# Side-chain changes in a minibinder against a fungal PAS domain protein

The target is a PAS domain-containing protein from the fungal order Polyporales, and the sequence shown may be a single domain of it.

Target sequence: MSIFDAIMFPADNRPPHVVSLVTSAALPFSASAEPYRCGRMPHPELFMDYIADQLGAQAWQFHLIEALDGMLQKLPKPYIIFYPVVSRDGMPFPVNKAVREIQGYNFAEAGAWKGDLVVAKYTDTEYSTMIDTSMADFPIIKNYLSTHQVFL

The site centres on a target strand running from Q58 to L64, with Y83, V85 and V86 on another strand and with loops and helices nearby. The binder is a 78-residue minibinder that meets this surface with its second and third helices.

Starting binder sequence: MLEEIIKELEEIIKLVEEGKLSEKEVKELYEKNKELIIEAFRSKEKDEEKMKEIRKLFFFAQIMLIPYAKDLRAKKSQ

The predicted pose of the binder on its target:
């Protein structure tokens, strides 16, 4: 069991802030998953139920932040954005006010980020291990969100 | 029906494993994966084992699709 910090972007008027996440296991999936593909992906067991609870959702999707627009080099320590897609009460998720404010005149209703977002950090480009995210990471995450919609 | 959703999710995984998708096709499958999980939760069919399988296939499909799209973008920029 490992604990690491991530950044929560609440959909309401609260400011982005650090939250602690807990993995369900220190080892890869075993009995509950298909063969694990090490080095490329988040560990699926880590993300299913625990992330759903953090987002208040029945199901979620993710984006990877591997590079910023206009930069030639990929980030040596990429990020993952978790966002909700199925609510627990059947109601649609509201547009994320923090991200809408970050986007400003770049905001578009088509592909708007909705609901709470959780952003976590990887130690390397092979997605080996999640590591702490802090508010020092906020400018990079903000830059990505300012110009990207929820579409892949 | 939930069984049909399972089959569609399995097809997405099969297509990704075959490794012959364009970037456009990967993006379309990513959105289809989202539509399928939404459809499954809207279904009135009560089958916990099928829903458990659907959730696993949904997550497996997306963790395959994202790195695939990133690899295709990397090849285009070279």
């Amino acid at each position: 069991m490992s604990i690491f910090d991530a950044i929560m972007f609440p959909a309401d008027n609260r400011p982005p802030h650090v939250v602690s996440l807990v993995t369900s296991a220190a080892l890869p999936f075993s009995a509950s998953a298909e063969p694990y593909r090490c080095g490329r992906m988040p560990h699926p067991e880590l993300f299913m139920d625990y992330i759903a609870d953090q987002l208040g959702a029945q199901a979620w999707q993710f984006h990877l932040i591997e590079a910023l627009d206009g930069m030639l080099q990929k980030l040596p320590k990429p990020y993952i954005i978790f966002y909700p897609v199925v609510s627990r009460d059947g109601m649609p998720f509201p547009v994320n006010k923090a991200v809408r404010e970050i986007q400003g005149y770049n905001f578009a209703e088509a592909g708007a980020w909705k609901g709470d977002l959780v952003v976590a950090k990887y130690t390397d480009t092979e997605y080996s291990t999640m590591i702490d995210t802090s508010m020092a990471d906020f400018p990079i995450i903000k830059n990505y969100l300012s110009t990207h919609q929820v579409f892949l | 029906m939930l069984e049909e959703i399972i089959k569609e999710l399995e097809e997405i995984i099969k297509l990704v494993e075959e490794g012959k998708l364009s970037e456009k096709e990967v993006k379309e499958l990513y959105e289809k994966n989202k539509e399928l999980i939404i459809e499954a939760f809207r279904s009135k069919e009560k089958d916990e084992e099928k829903m458990k399988e659907i959730r696993k296939l949904f997550f497996f499909a997306q963790i395959m699709l994202i790195p695939y799209a990133k690899d295709l973008r990397a090849k285009k920029s070279q």

All structures and outcomes here are computed rather than measured, so read every effect on binding as a prediction. Each trial makes a change to the parent, meaning the best binder design up to that point.

## The central strand and its surroundings

Trial 1. Is the Y30K variant worth pursuing for binding?

Result: No, it is predicted to bind worse. In the parent, Y30 on helix 2 rests against target Q61 and L152 and hydrogen-bonds to Q61, Y83 and the backbone of F62. With lysine, the binder has no reliable placement, probably because a flexible, charged chain cannot replace the ring and its hydroxyl.

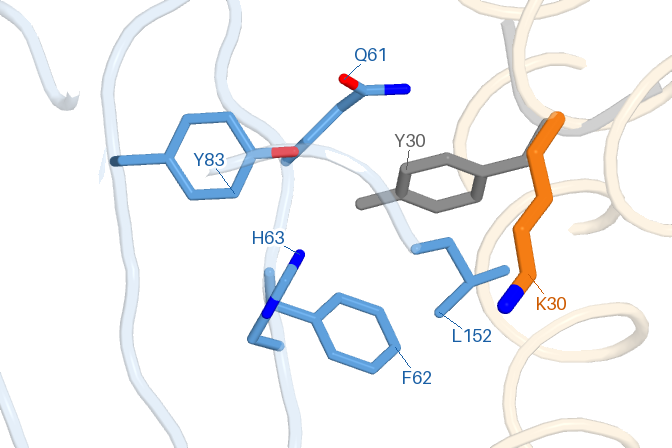
Y30K laid onto the parent's pose, with the old side chain gray, the new one orange, and target Q61, F62, H63, Y83 and L152 blue. Here and below, any dashes link polar atoms that lie close in one sampled model; only those that persist from model to model count as bonds in the text.

Trial 2. In the computational model, does Q62H tighten or loosen the complex?

Result: It loosens the modelled complex greatly. Binder Q62, on helix 3, hydrogen-bonds to the backbone of target W60 and F62 and lies against Q61 and F62. Histidine leaves the pose uncertain, which suggests that its ring cannot meet the strand as the glutamine amide does.

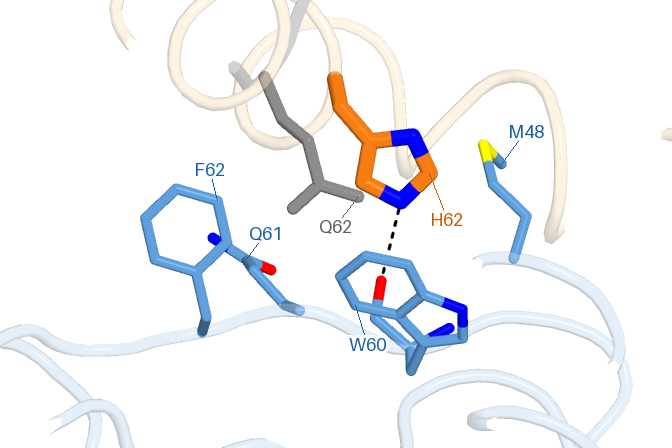
Q62H beside target M48, W60, Q61 and F62.

Trial 3. Evaluate R55Q: better binder, worse binder, or equivalent?

Result: A far worse binder, by prediction. Binder R55, on helix 3, only grazes target M48 and Q58, yet the glutamine variant cannot be docked with confidence. Such light contacts do not explain the loss.

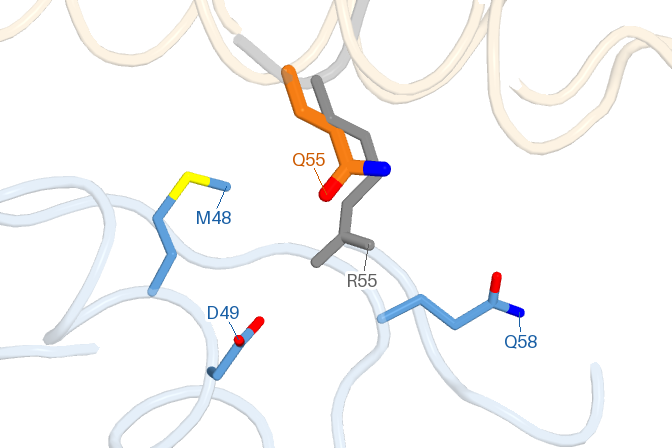
R55Q near target M48, D49 and Q58.

Trial 4. Would F59M tighten or loosen the grip on the target?

Result: It is predicted to tighten it greatly, and this variant becomes the parent. On helix 3, methionine lies against target M48 and W60 just as phenylalanine does, while binder E31 gains a contact with target F151. A flexible hydrophobic chain may settle into this patch more easily than a rigid ring.

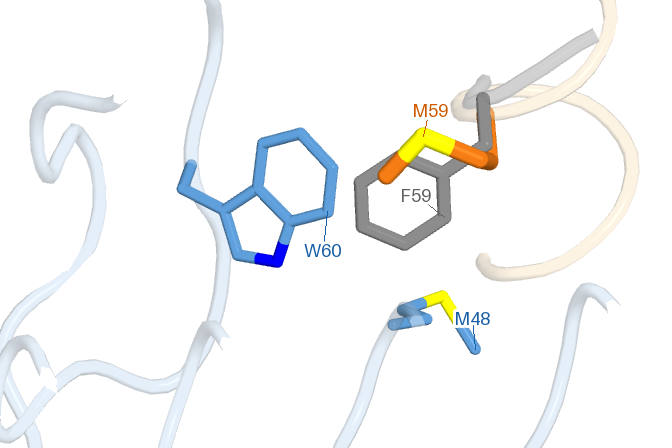
F59M beside target M48 and W60.

Trial 5. Is Q62L worth pursuing for binding?

Result: No, its predicted binding is much worse. Leucine is close to glutamine in size, but its side chain cannot hydrogen-bond to the backbone of target W60 and F62. No dependable pose emerges, so filling the space is apparently not enough.

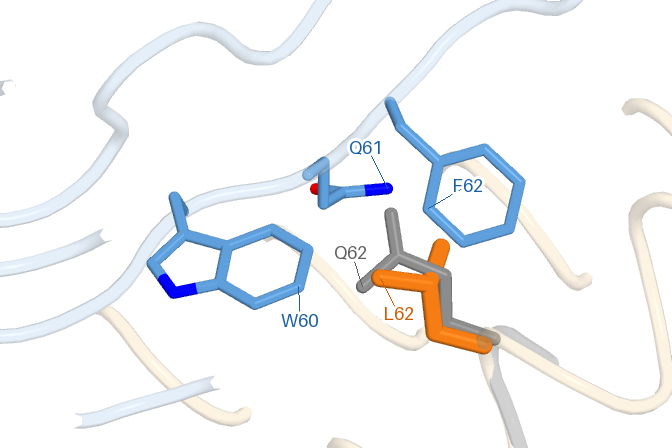
Q62L with target W60, Q61 and F62.

Trial 6. With M59 in the parent, does Q62H tighten or loosen the modelled complex?

Result: It loosens it sharply in the model. The parent's glutamine still bonds to the backbone of target W60 and F62, and histidine again leaves the binding position unresolved. The gain at binder position 59 does not compensate.

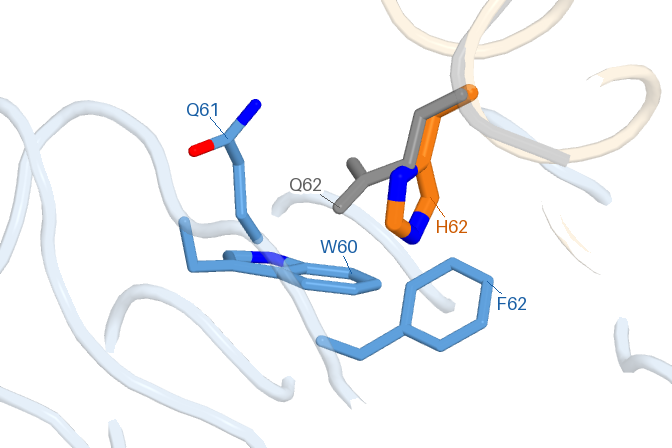
Q62H laid onto the parent's pose beside target W60, Q61 and F62.

## Along helix 3

Trial 7. Evaluate M64N: better binder, worse binder, or equivalent?

Result: A much worse binder, as computed. Binder M64 has no consistent contact with the target, so contacts do not explain why the asparagine variant lacks a reliable pose. Asparagine is a poor helix former and might unsettle helix 3 itself.

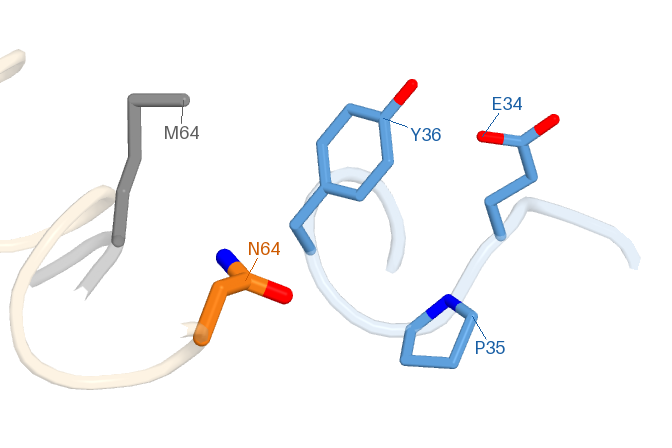
M64N with target E34, P35 and Y36.

Trial 8. Would I66V tighten or loosen the grip?

Result: The predicted grip is much tighter, and V66 joins M59 in the parent. Valine is a carbon shorter than isoleucine but keeps its contacts with target F62, L64 and L152. Elsewhere, binder M59 and I63 now reach target P44 and binder Y68 meets target Y36, although binder K70 loses its salt bridge to target E66. The smaller side chain may let helix 3 seat itself more comfortably.

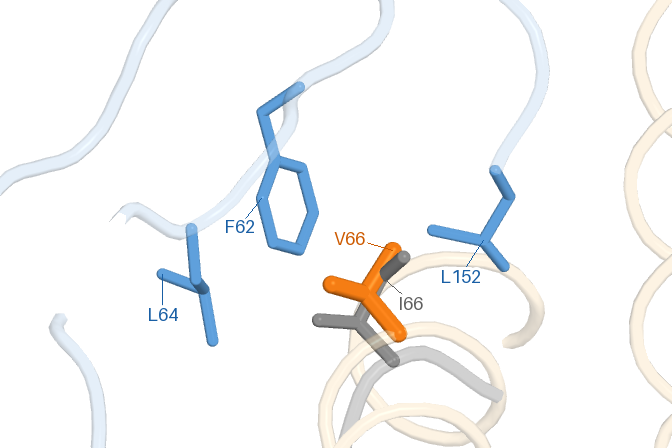
I66V beside target F62, L64 and L152.

## Where helices 2 and 3 meet the target's strands

Trial 9. Is the K34R variant worth pursuing for binding?

Result: No, it is expected to bind worse. Binder K34, on helix 2, lies against target Q61 and V85. Arginine keeps those contacts and adds hydrogen bonds to target Q61 and Y83, but binder I63 parts from target C38 and binder Y68 from target Y36. The local gain may come at the expense of the fit along helix 3.

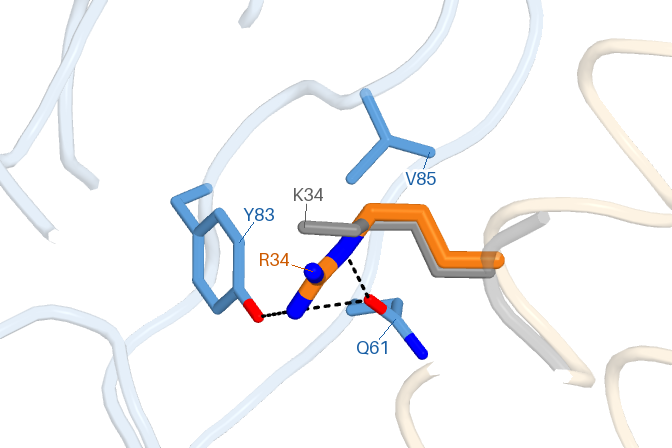
K34R with target Q61, Y83 and V85.

Trial 10. In the model, does R55E tighten or loosen the complex?

Result: The modelled complex is far looser. In the current parent, R55 forms a salt bridge with target D49, whereas the glutamate variant has no trustworthy pose. Repulsion from D49 could contribute, but neutral glutamine also fares badly in an earlier parent, so losing arginine may be costly in itself.

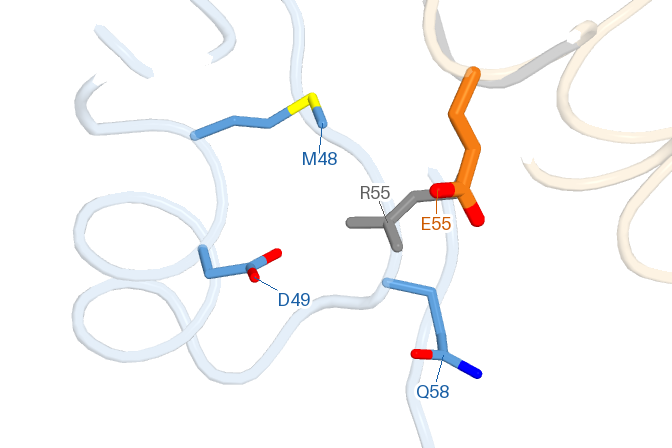
R55E laid onto the parent's pose near target M48, D49 and Q58.

Trial 11. Evaluate Q62H in the parent carrying M59 and V66: better, worse, or equivalent?

Result: Far worse in predicted binding. Replacing the amide that bonds to the backbone of target W60 and F62 once more leaves the complex ill-defined. The preference for glutamine holds across different parents.

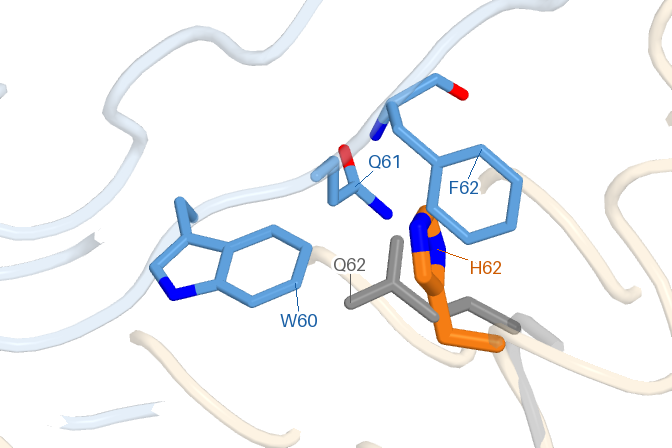
Q62H overlaid on the parent's pose with target W60, Q61 and F62.

Trial 12. Would F41L tighten or loosen the grip on the target?

Result: It is predicted to loosen it greatly. From helix 2, both phenylalanine and leucine touch target Q58 and V86, so the contact partners alone do not explain the drop. The broad aromatic face may cover this surface more fully.

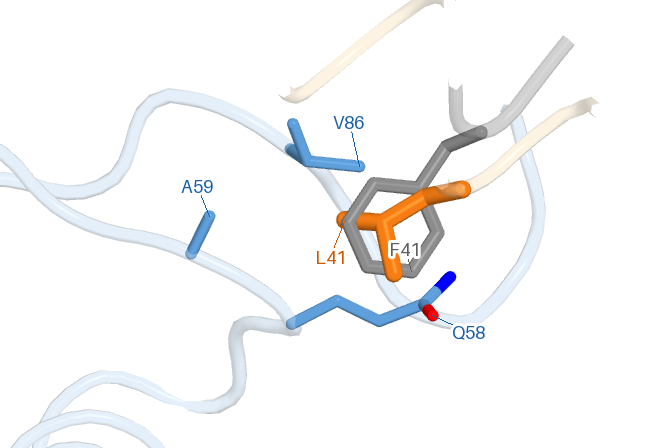
F41L beside target Q58, A59 and V86.

Trial 13. Is Q62R worth pursuing for binding?

Result: No, computed binding is far worse, and the variant finds no convincing placement. Glutamine's amide can both donate and accept hydrogen bonds along the backbone of target W60 and F62. Arginine's side chain only donates and is probably too long for the space.

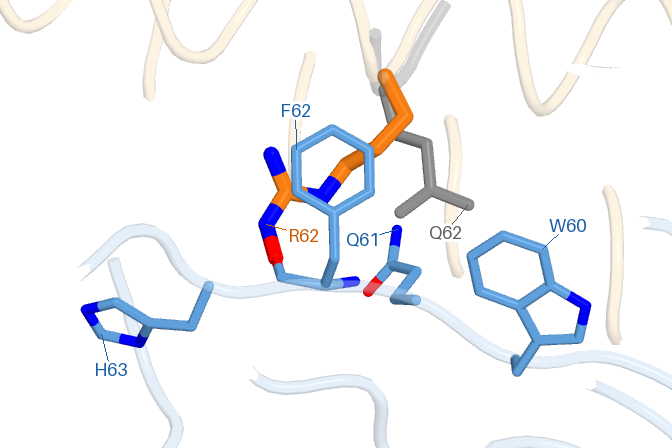
Q62R with target W60, Q61, F62 and H63.

Trial 14. Does K34F tighten or loosen the modelled complex?

Result: It loosens it severely in the model. The parent's lysine lies along target Q61 and V85, while phenylalanine leaves the pose in doubt. Since arginine also loses ground, this position seems to suit a slender chain without a bulky end.

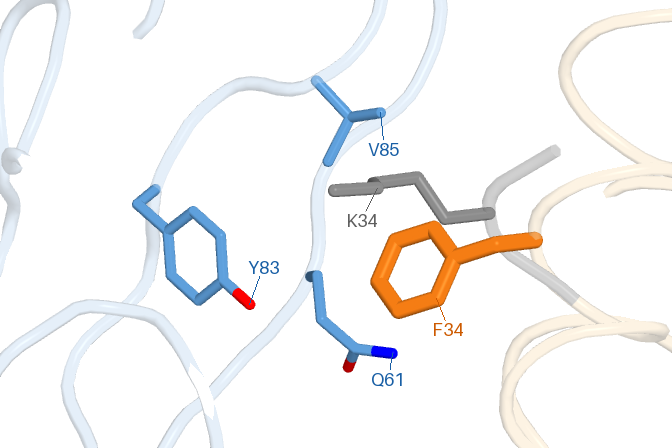
K34F near target Q61, Y83 and V85.

Trial 15. Evaluate Q62F: better binder, worse binder, or equivalent?

Result: A far worse binder in the prediction, with no settled pose. Target W60 and F62 are aromatic, but binder Q62 hydrogen-bonds to their backbone. A phenyl ring cannot do that and probably crowds the strand.

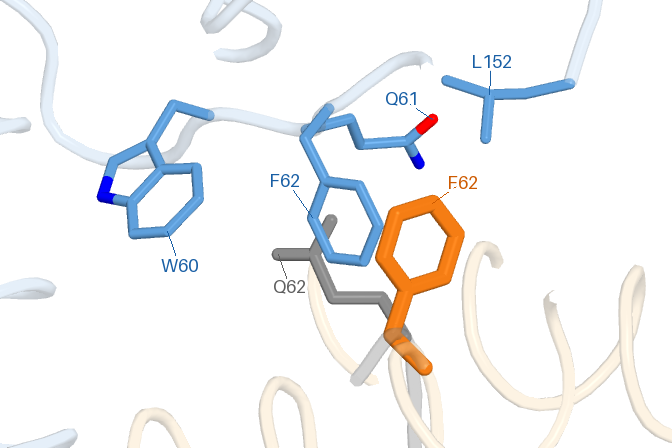
Q62F beside target W60, Q61, F62 and L152.

Trial 16. Would Y30Q tighten or loosen the grip?

Result: The expected grip is much looser. Glutamine only brushes target Q61 and L152 and makes none of tyrosine's hydrogen bonds. Binder M59, I63 and V66 also lose touch with target P44, C38 and L152, respectively. Together with Y30K, this suggests that polarity is not enough: the ring probably supplies packing while holding the hydroxyl in position.

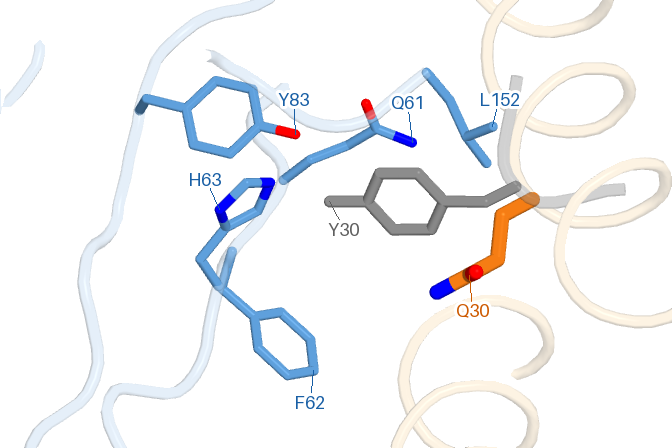
Y30Q with target Q61, F62, Y83 and L152.

## The flanks of the site

Trial 17. Is the M59E variant worth pursuing for binding?

Result: No, it is predicted to bind much worse. Binder M59 nestles against target P44, M48 and W60, and glutamate retains only M48. Binder F60 gains target Y36, but binder Y68 loses it and binder I63 loses target C38. A charge is probably costly to bury in this hydrophobic patch.

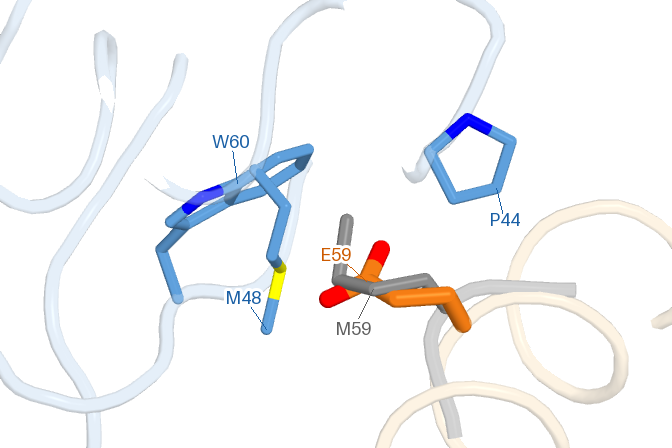
M59E beside target P44, M48 and W60.

Trial 18. In the model, does F41R tighten or loosen the complex?

Result: It loosens the modelled complex greatly. Arginine replaces the ring that covers target Q58 and V86, and the binder can no longer be placed reliably. Given the leucine result, the position appears to need both hydrophobic character and breadth.

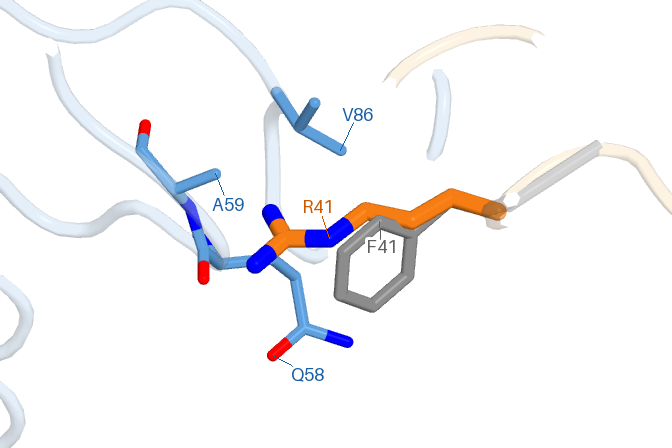
F41R laid onto the parent's pose near target Q58, A59 and V86.

Trial 19. Evaluate P67F: better binder, worse binder, or equivalent?

Result: A better binder by prediction, and the change is kept. Binder P67, on helix 3, scarcely reaches target R40, whereas phenylalanine fits against target P42, H43, F62, L64 and Y127. Filling this largely hydrophobic surface probably helps, and removing proline may also steady the helix.

The binder shifts on the target as well. Binder M59 trades target P44 for F47, and binder K70 regains its salt bridge to target E66 and hydrogen-bonds to the backbone of target T125. Binder Y30 gives up its backbone hydrogen bond with target Q61, and binder R55 its salt bridge with target D49.

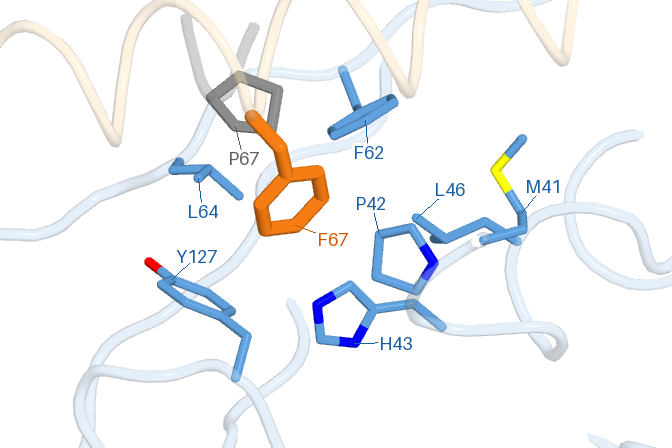
P67F among target P42, H43, F62, L64 and Y127.

## The whole interface

The best design carries F59M, I66V and P67F. It is predicted to bind far better than the starting design, and its interface is modelled with confidence.

Final binder sequence: MLEEIIKELEEIIKLVEEGKLSEKEVKELYEKNKELIIEAFRSKEKDEEKMKEIRKLFMFAQIMLVFYAKDLRAKKSQ

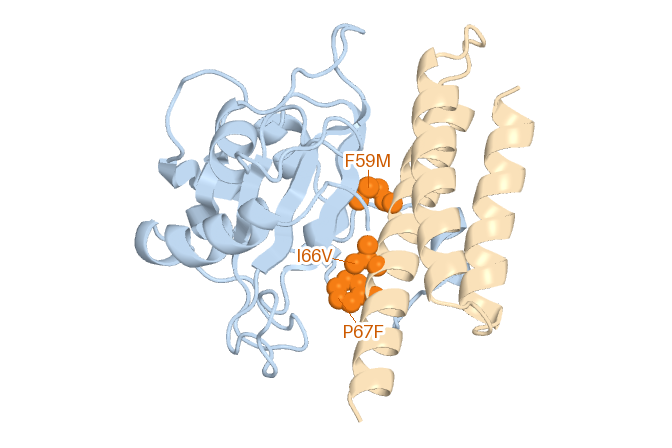
The whole final complex, with the target pale blue, the binder pale orange and the side chains that differ from the start as orange spheres.

At the centre of the site, the predictions favor precise polar contacts with the target's strand. Binder Q62 hydrogen-bonds to the backbone of target W60 in the final complex, and histidine, leucine, arginine and phenylalanine are all poor replacements. Binder Y30 bonds to target Y83 and the backbone of F62, a role that neither lysine nor glutamine appears to fill.

Around that centre, they favor hydrophobic side chains of particular sizes. Binder position 41 prefers phenylalanine to leucine or arginine against target Q58 and V86. Binder position 59 prefers methionine to phenylalanine or glutamate beside target W60. Further along helix 3, a compact valine at 66 and an aromatic ring at 67 share target F62 and L64.

The predictions also favor keeping binder K34, R55 and M64. Avoid bulkier groups at 34, even when they add hydrogen bonds, and do not assume that a position is free to change because, like 55 or 64, it makes little contact with the target.